# Designing an antibody Fv against a HicA family toxin

A histidine, the second of a consecutive pair on a strand, is the landmark of this site on a bacterial addiction module toxin of the HicA family. All structures and outcomes below come from a structural model, so they are plausible predictions that no experiment has checked.

Target sequence: MSERLPSLTPKQVLKALTRKEAGFYIHHVSASGHRYLAHPDDPSIRVVIPFHTRELPRGTLHSILKQAKLSREEFLDLLRG

Starting Fv: VH: EVKLEESGGGLVQPGGSMKLSCVASGFDFDLVFINWVRQSPEKGLEWVAEITGIGDDGVTYYAESVKGRFTISSDKSKRSVYLQMNNLRAEDTGIYFCSLKYDYSDYWGQGTLVTVSS VL: QAVVTQESALTTSPGETVTLTCRSSTGAVADGNYVNWVQEKPDHLFTGLIGGTSNRTPGVPARFSGSLIGDKAALTITGAQTDDEAIYFCALIWKRELVFGGGTKLTVL

Co-folded model of the target and the binder:
């Protein structure tokens, strides 16, 4: 619990979630470029990642982790690879 | 106007290699994702590989039957997607199409024939 | 593993309404399966018709519509024309794989 989330871009979050260990996959890209992720092991998971180059607001990042059903610690492990 | 053009098919011996290309124009390459789909008399239409998130260094997925043998890749500067096929087998014979998805819209190329035969 | 099943063949007449169906062995077909419908005409000419259950690709005539009916996806051709004679495939996403049906040969007589 001692390690805080870093500032991250949508690309960095997408890369972490689509790693083999995490297993999320992109099933749709909207006309605005938003990436929609699902997970093969939990059909209730629906994750939306905005498409832009700037760092995500903190609230948006926390919402993404909630949608993905990931703890902060689980997500930090994915970032480290 | 959306245009898709596959190339690179031909005759190859089992165990050989081949690289297919798909050139896509008429869309923002960062907003599309592309599938390779093949058609054979025995299996009908069969999904082979997908590259999506091209603006995010490309996220790739493969059918189990080709995993480890085929590699999908892209080159944004050439507006191209490639399928490198290694260790080819007779069951890989078919017509290979690139299929481009933009939002809900679905576009197909004309196909390129791959024949794997002695 | 998902098996997608379509009628093997259907026959209709010009001006009639015909509905093709797409069933999944894994359960009811839903919007989350992102169902696509594709038309094949001679010499392996494929044209995407419908994506995401009901969204027509630009240029596709309005007589083609997609929907969910019961546990299946459906492609409806309202007012079939003779050049609608073709093979129609559905495809859906199951666990990150795109799974195609066997295709329905539509004859228009």
């Amino acid at each position: 619990m001692s390690e805080r989330l870093p500032s991250l871009t949508p690309k960095q979050v997408l890369k972490a979630l689509t790693r083999k260990e995490a297993g999320f996959y992109i099933h749709h890209v909207s006309a605005s470029g938003h990436r929609y992720l699902a997970h093969p092991d939990d059909p209730s998971i629906r994750v939306v990642i905005p498409f832009h180059t700037r760092e995500l607001p903190r609230g948006t990042l926390h919402s993404i982790l909630k949608q993905a059903k990931l703890s902060r610690e689980e997500f930090l492990d994915l970032l480290r690879g | 106007e959306v245009k898709l053009e596959e190339s690179g098919g031909g005759l190859v011996q089992p165990g050989g290699s081949m690289k297919l290309s798909c050139v896509a124009s008429g869309f923002d390459f960062d907003l599309v994702f592309i599938n390779w789909v093949r058609q054979s008399p025995e299996k009908g239409l069969e999904w082979v590989a997908e590259i999506t998130g091209i603006g995010d260094d490309g996220v790739t997925y493969y059918a189990e039957s080709v995993k480890g043998r085929f590699t999908i890749s892209s080159d944004k500067s050439k507006r191209s997607v490639y399928l490198q096929m290694n260790n080819l087998r007779a069951e890989d014979t078919g017509i290979y199409f690139c299929s481009l998805k933009y939002d809900y819209s679905d576009y197909w190329g004309q196909g390129t024939l791959v024949t794997v035969s002695s | 593993q998902a098996v997608v099943t379509q009628e093997s063949a259907l026959t209709t007449s010009p001006g009639e309404t015909v509905t093709l169906t797409c069933r999944s062995s894994t359960g009811a077909v839903a919007d989350g399966n992102y169902v696509n419908w594709v038309q094949e005409k001679p010499d392996h000419l494929f044209t995407g018709l419908i994506g995401g259950t009901s969204n027509r690709t630009p240029g596709v005539p309005a007589r083609f519509s997609g929907s969910l009916i019961g546990d299946k996806a459906a492609l409806t051709i309202t007012g079939a024309q003779t050049d609608d004679e073709a093979i129609y495939f559905c495809a859906l996403i199951w666990k990150r794989e795109l799974v195609f049906g066997g295709g329905t040969k539509l004859t228009v007589l």

The prefixes H: and L: mark the binder's heavy and light chains, and unprefixed residues belong to the target. Numbering is sequential along each chain.

At the start, the heavy chain reaches from helical L14 and T18 across the strand bearing H28 to R35 and F51. The light chain covers Y25, H27, H28 and loop residue P40. Each design is made from, and compared with, the best so far, called the incumbent.

## Design 1: L:I93->L

L:I93->L leaves predicted binding about the same. In CDR-L3, isoleucine only grazes Y25 and H27, while leucine settles against H27. Moving the side chain's branch point adds contact without an evident benefit, and the starting design remains the incumbent.

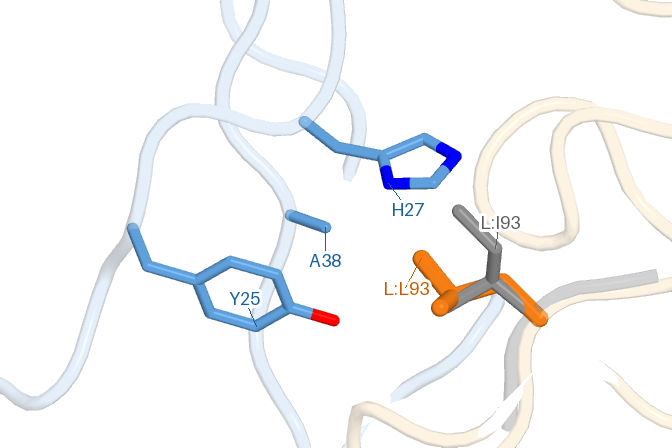
L:I93->L near Y25, H27 and A38, with the old binder laid onto the new pose, the old side chain gray, the new one orange and target residues blue. The close-ups each come from a single predicted structure, whose polar contacts are dashed; the description keeps to bonds found in a majority of the models.

## Design 2: L:R96->K

L:R96->K is predicted to weaken binding greatly. This CDR-L3 arginine lies against Y25 and makes a backbone hydrogen bond to it, whereas the lysine variant cannot be placed reliably. Both residues are positive, so arginine's flat guanidinium group, well suited to an aromatic ring, may be what matters.

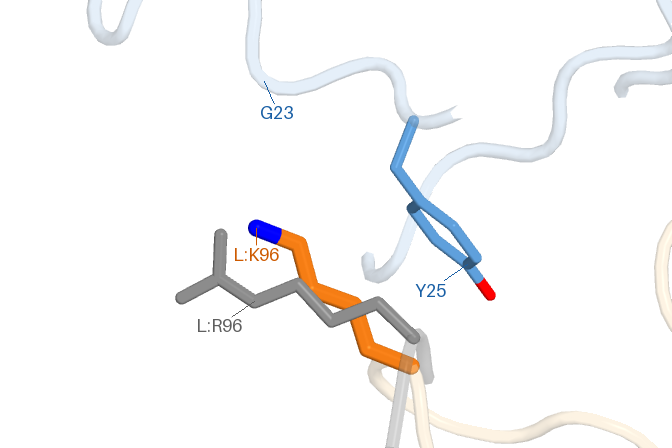
L:R96->K beside target G23 and Y25.

## Design 3: H:G55->N and L:R96->Y

H:G55->N with L:R96->Y comes out far behind in the prediction. The CDR-H2 glycine has no lasting target contact, the arginine holds Y25, and the variant has no dependable pose. Tyrosine may be a poor substitute, or asparagine may strain a loop that needs glycine's flexibility.

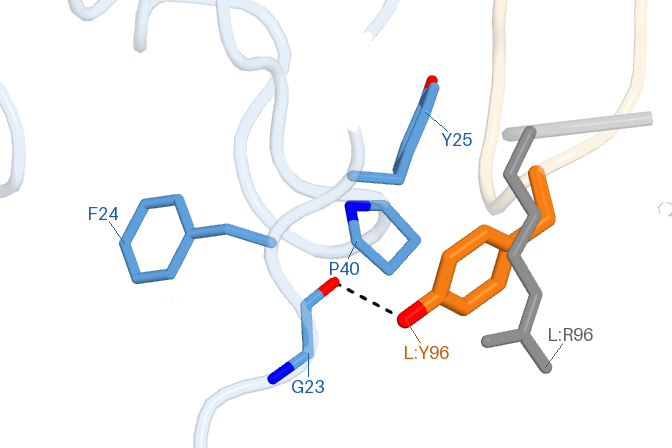
L:R96->Y with target G23, F24, Y25 and P40.

## Design 4: L:Y34->G and L:K95->F

Combining L:Y34->G and L:K95->F gives a large predicted loss. In the incumbent, the CDR-L1 tyrosine covers H27 and H28, and the CDR-L3 lysine rests on P40. The new binding mode is uncertain. Glycine probably leaves a gap over the histidines, though phenylalanine could also contribute to the loss.

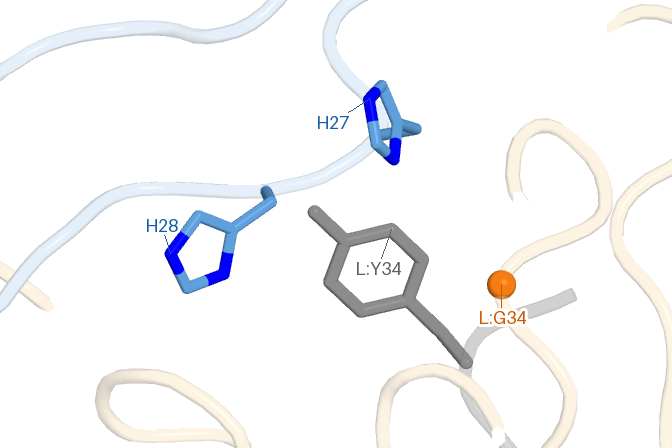
L:Y34->G beside target H27 and H28.

## Design 5: H:D103->N

H:D103->N makes a far poorer predicted binder. The CDR-H3 aspartate hydrogen-bonds to H28 and lies against S30 and A31, but with asparagine no convincing complex emerges. Since the shape hardly changes, the likely requirement is the carboxylate, a strong hydrogen bond acceptor that would also attract a protonated histidine.

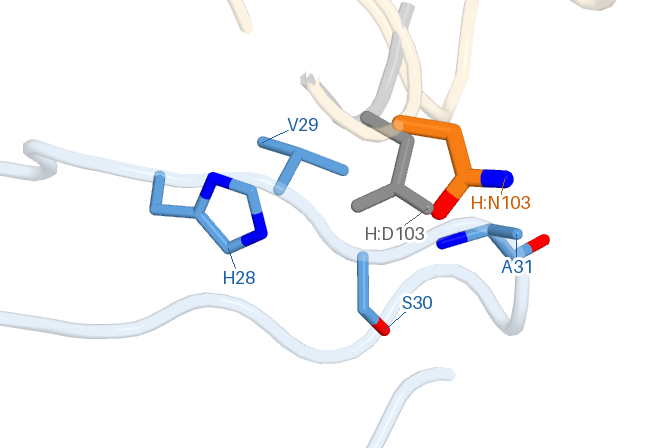
H:D103->N laid onto the earlier pose, with target H28, V29, S30 and A31.

## Design 6: H:D56->S and H:Y104->K

Together, H:D56->S and H:Y104->K are predicted to weaken binding. The CDR-H2 aspartate touches L14 and forms a salt bridge with R35, while the CDR-H3 tyrosine leans on H28. The variant's pose is unreliable, but losing either the charge pair or the aromatic cover could account for the result.

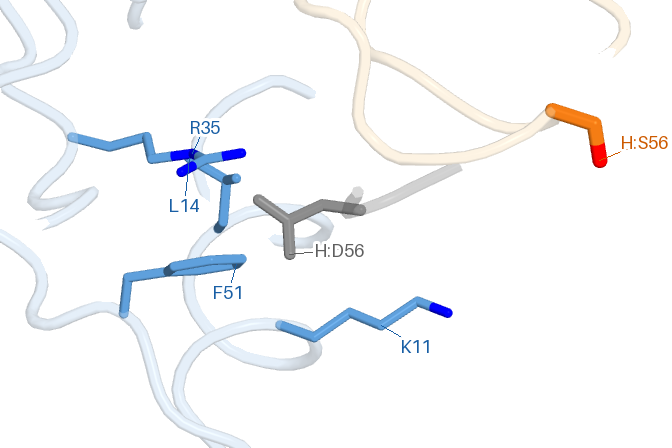
H:D56->S laid onto the earlier pose, with target K11, L14, R35 and F51.

## Design 7: H:D57->W and L:Y34->F

H:D57->W with L:Y34->F is a predicted gain and becomes the incumbent. In CDR-H2, aspartate only brushes K11, whereas tryptophan lies against K11 and K15 on the helix. Lysines have long hydrocarbon stems that a broad ring can cover, which may explain the improvement.

L:F34 keeps the tyrosine's contact with H27 but gives up H28. Elsewhere, L:I93 gains Y25, and H:D103 loses its packing against S30 and A31. Neither replacement is tried alone, so the credit cannot be divided.

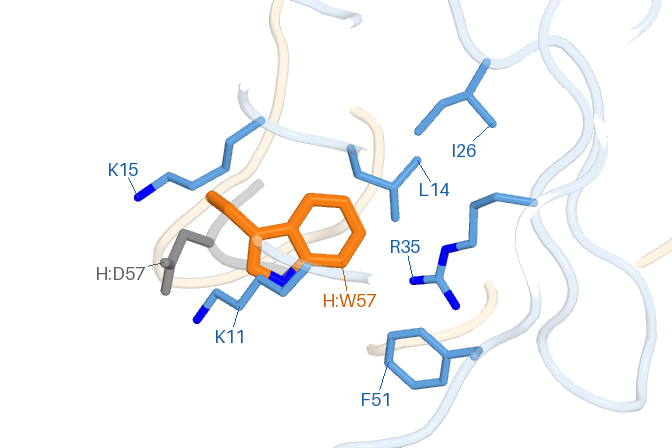
H:D57->W with target K11, L14, K15 and nearby residues.

## Design 8: H:D30->N, H:D56->G and H:D103->N

H:D30->N, H:D56->G and H:D103->N together fall far behind in the prediction. In the incumbent, H:D30 of CDR-H1 makes a backbone hydrogen bond to R35, H:D56 now pairs with K11, and H:D103 bonds to H28. Removing these acids leaves no trustworthy pose, and design 5 suggests that the last replacement could suffice.

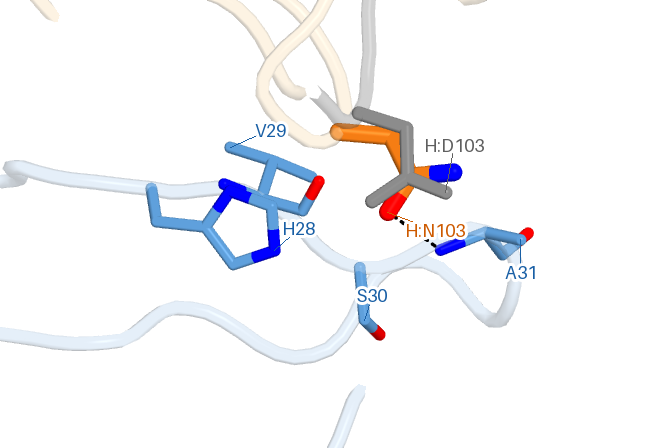
H:D103->N with target H28, V29, S30 and A31.

## Design 9: H:D103->N and L:R96->K

Pairing H:D103->N with L:R96->K is predicted to weaken binding sharply. The original residues hold H28 and Y25 respectively, and the variant's contacts cannot be assigned. Each replacement is damaging alone in the starting design, and the added helix contact does not appear to offset the pair.

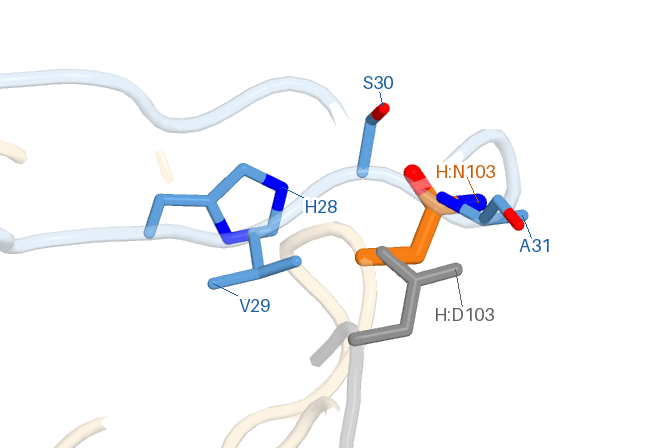
H:D103->N beside the target stretch from H28 to A31.

## Design 10: H:Y102->R and L:R96->Y

H:Y102->R plus L:R96->Y brings a large predicted loss. H:Y102 in CDR-H3 only skims A31, while L:R96 rests on Y25. The model finds no reliable arrangement for the variant. Every design lacking L:R96 so far fares badly, which points to that replacement, although a new charge in CDR-H3 may also hurt.

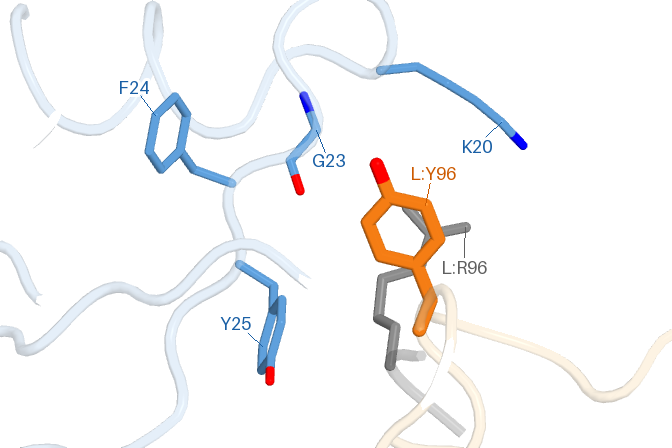
L:R96->Y with target K20, G23, F24 and Y25.

## Design 11: H:D103->Q and L:F34->Q

With H:D103->Q and L:F34->Q, the Fv is a much poorer predicted binder. Neutral amides replace both the acid bonded to H28 and the ring against H27, and the pose becomes uncertain. Glutamine can form hydrogen bonds, but that apparently does not make up for the missing charge and aromatic surface.

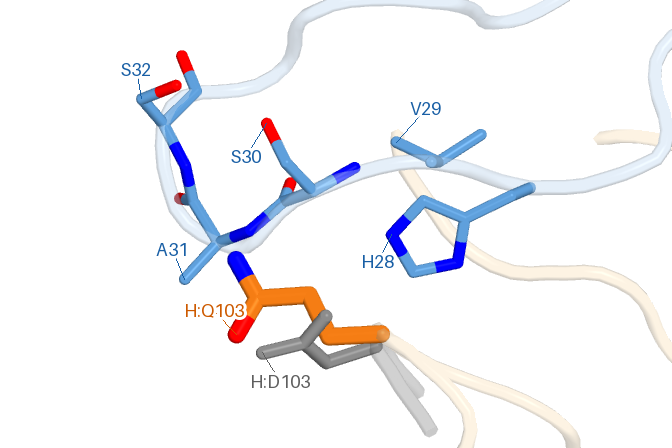
H:D103->Q laid onto the earlier pose, with target H28 through S32.

## Design 12: H:V59->D and H:D103->L

H:V59->D with H:D103->L comes out far behind in the prediction. The CDR-H2 valine sits against T18, where an aspartate might pay a price for shedding water. Leucine's side chain cannot reproduce the hydrogen bond to H28. Without a dependable pose, both explanations remain inferences.

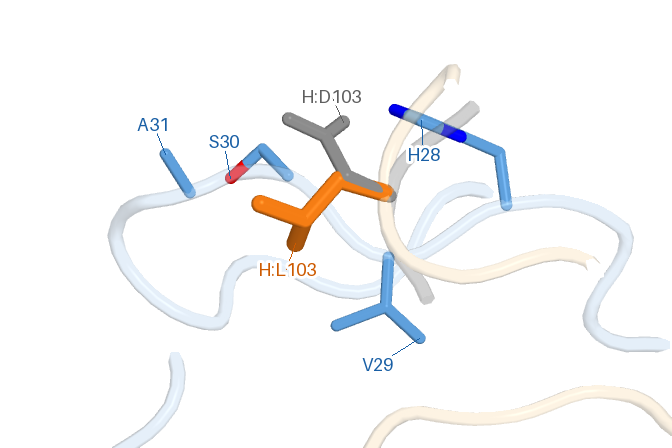
H:D103->L with target H28, V29, S30 and A31.

## Design 13: H:D106->T, L:G32->L and L:K95->R

H:D106->T, L:G32->L and L:K95->R together are predicted to strengthen binding, and all three carry forward. In CDR-L1, glycine scarcely reaches R46, while leucine lies against H27 and makes a backbone hydrogen bond to it.

In CDR-L3, the incumbent's lysine only grazes P40. Arginine rests on that proline, hydrogen-bonds to its backbone and forms a salt bridge with D41, as suits a group that can donate in several directions. Neither H:D106 nor H:T106 in CDR-H3 keeps contact with the target. The light chain therefore seems the likelier source of the gain, though no replacement is isolated.

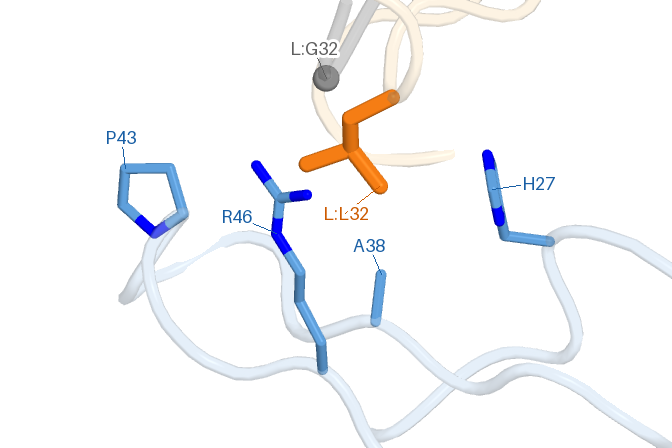
L:G32->L with target H27, A38, P43 and R46.

## Design 14: H:D103->G, L:L32->I and L:F34->I

The set H:D103->G, L:L32->I and L:F34->I gives a large predicted loss. Glycine forfeits the aspartate's bond to H28 and its packing against A31, merely brushing H28 and V29. L:I32 preserves leucine's interactions with H27. L:I34 also touches H27, whereas this incumbent's phenylalanine lies on H28. Taking partners away from H28 is a plausible cause.

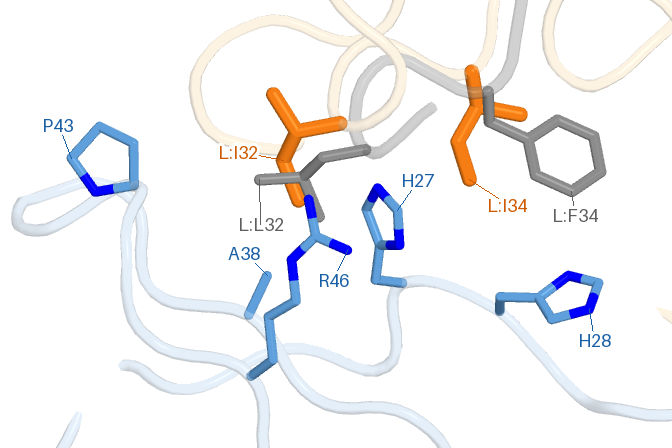
L:L32->I and L:F34->I with target H27, H28 and nearby residues.

## Design 15: H:L31->K, H:W57->D and L:R95->W

H:L31->K, H:W57->D and L:R95->W make a far poorer predicted binder. In CDR-H1, lysine improves on leucine's glancing contacts, bonding to the backbone of A31 and lying against A31, G33 and F51.

However, H:D57 abandons the tryptophan's hold on K11, L14 and K15. L:W95 stays on P40 and adds a backbone hydrogen bond to Y25, but loses the bond to P40 and the D41 salt bridge. Framework residue H:Y61 also leaves Y25. These losses seem to outweigh the new contacts.

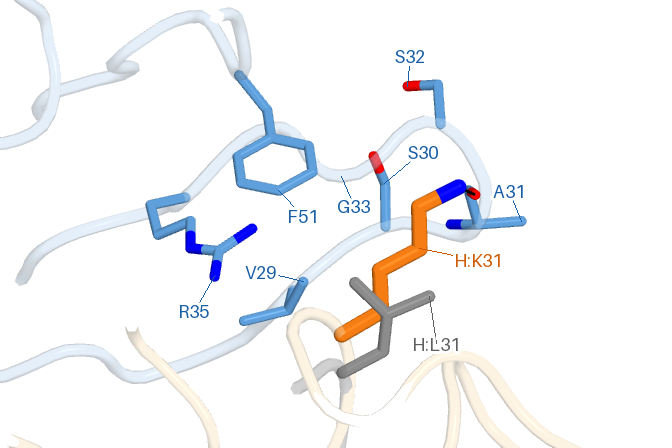
H:L31->K with target A31, G33, F51 and nearby residues.

## Design 16: H:F33->L, L:D31->E and L:L32->V

H:F33->L, L:D31->E and L:L32->V come out about level in the prediction, so the incumbent stays. In CDR-H1, phenylalanine spans I26 through V29, while leucine reaches only V29. L:E31 loses a faint contact with H27, and L:V32 leaves H27 to skim P43 and R46. The contacts do not explain why this thinner interface fares as well.

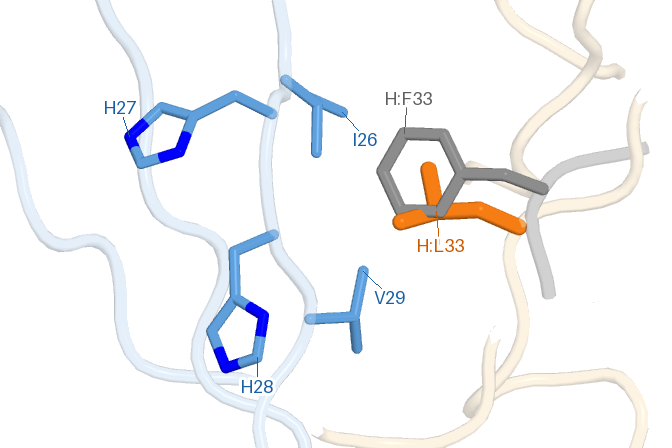
H:F33->L with target I26, H27, H28 and V29.

## Design 17: H:V59->T

H:V59->T is predicted to weaken binding. Valine fits against T18 and I26, but threonine only just reaches T18. The side chains are similar in size, with a hydroxyl replacing a methyl, so this spot between helix and strand probably prefers a nonpolar group.

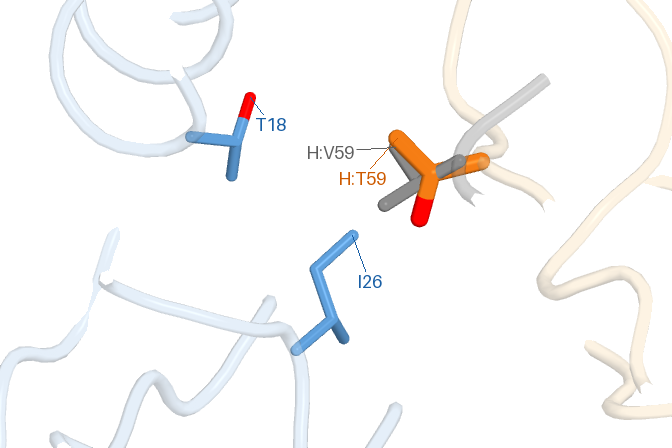
H:V59->T beside target T18 and I26.

## Design 18: H:F33->M

H:F33->M comes out ahead in the prediction and is kept. Methionine covers I26, H27, H28 and V29, just as phenylalanine does, so the contacts alone do not explain the gain. Its flexible, unbranched chain may follow the strand more closely than a rigid ring or the shorter leucine.

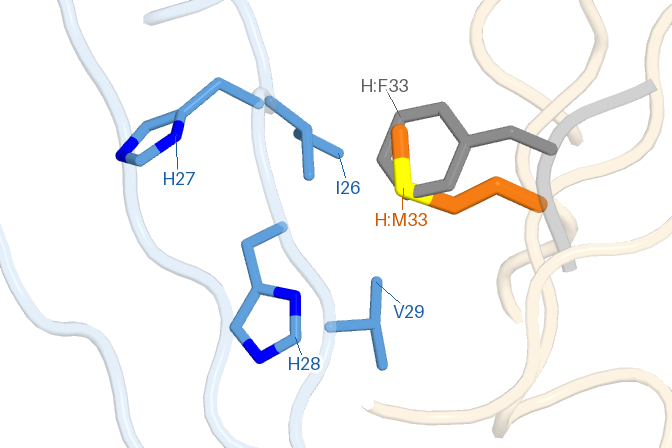
H:F33->M with target I26, H27, H28 and V29.

## The resulting Fv and what the target wants

Design 18 is the best overall and a far better predicted binder than the start. It carries H:F33->M, H:D57->W, H:D106->T, L:G32->L, L:Y34->F and L:K95->R.

Final Fv: VH: EVKLEESGGGLVQPGGSMKLSCVASGFDFDLVMINWVRQSPEKGLEWVAEITGIGDWGVTYYAESVKGRFTISSDKSKRSVYLQMNNLRAEDTGIYFCSLKYDYSTYWGQGTLVTVSS VL: QAVVTQESALTTSPGETVTLTCRSSTGAVADLNFVNWVQEKPDHLFTGLIGGTSNRTPGVPARFSGSLIGDKAALTITGAQTDDEAIYFCALIWRRELVFGGGTKLTVL

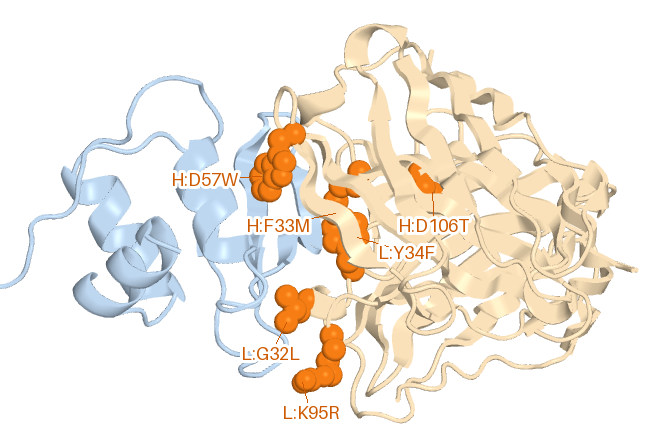
The whole final complex, with the target pale blue, the binder pale orange and side chains that differ from the start as orange spheres.

The predictions favor a binder built around the strand from Y25 to V29. Single replacements give the clearest support for an aspartate at H:D103 facing H28, an arginine at L:R96 against Y25, a flexible hydrophobic chain at H:M33 along the strand, and a small nonpolar one at H:V59 beside T18 and I26.

Grouped replacements suggest, less firmly, a broad ring at H:W57 over the helix and an arginine at L:R95 reaching P40 and D41. In the final model, aromatic L:F34 and H:Y104 cover H28, and L:L32 covers H27, although design 16 suggests that this last contact is dispensable.

The predictions argue against neutralizing H:D103, replacing L:R96, making H:V59 polar and, more tentatively, removing the rings around the histidines. Even aspartate to asparagine or arginine to lysine can bring a large predicted loss when the original residue anchors the interface.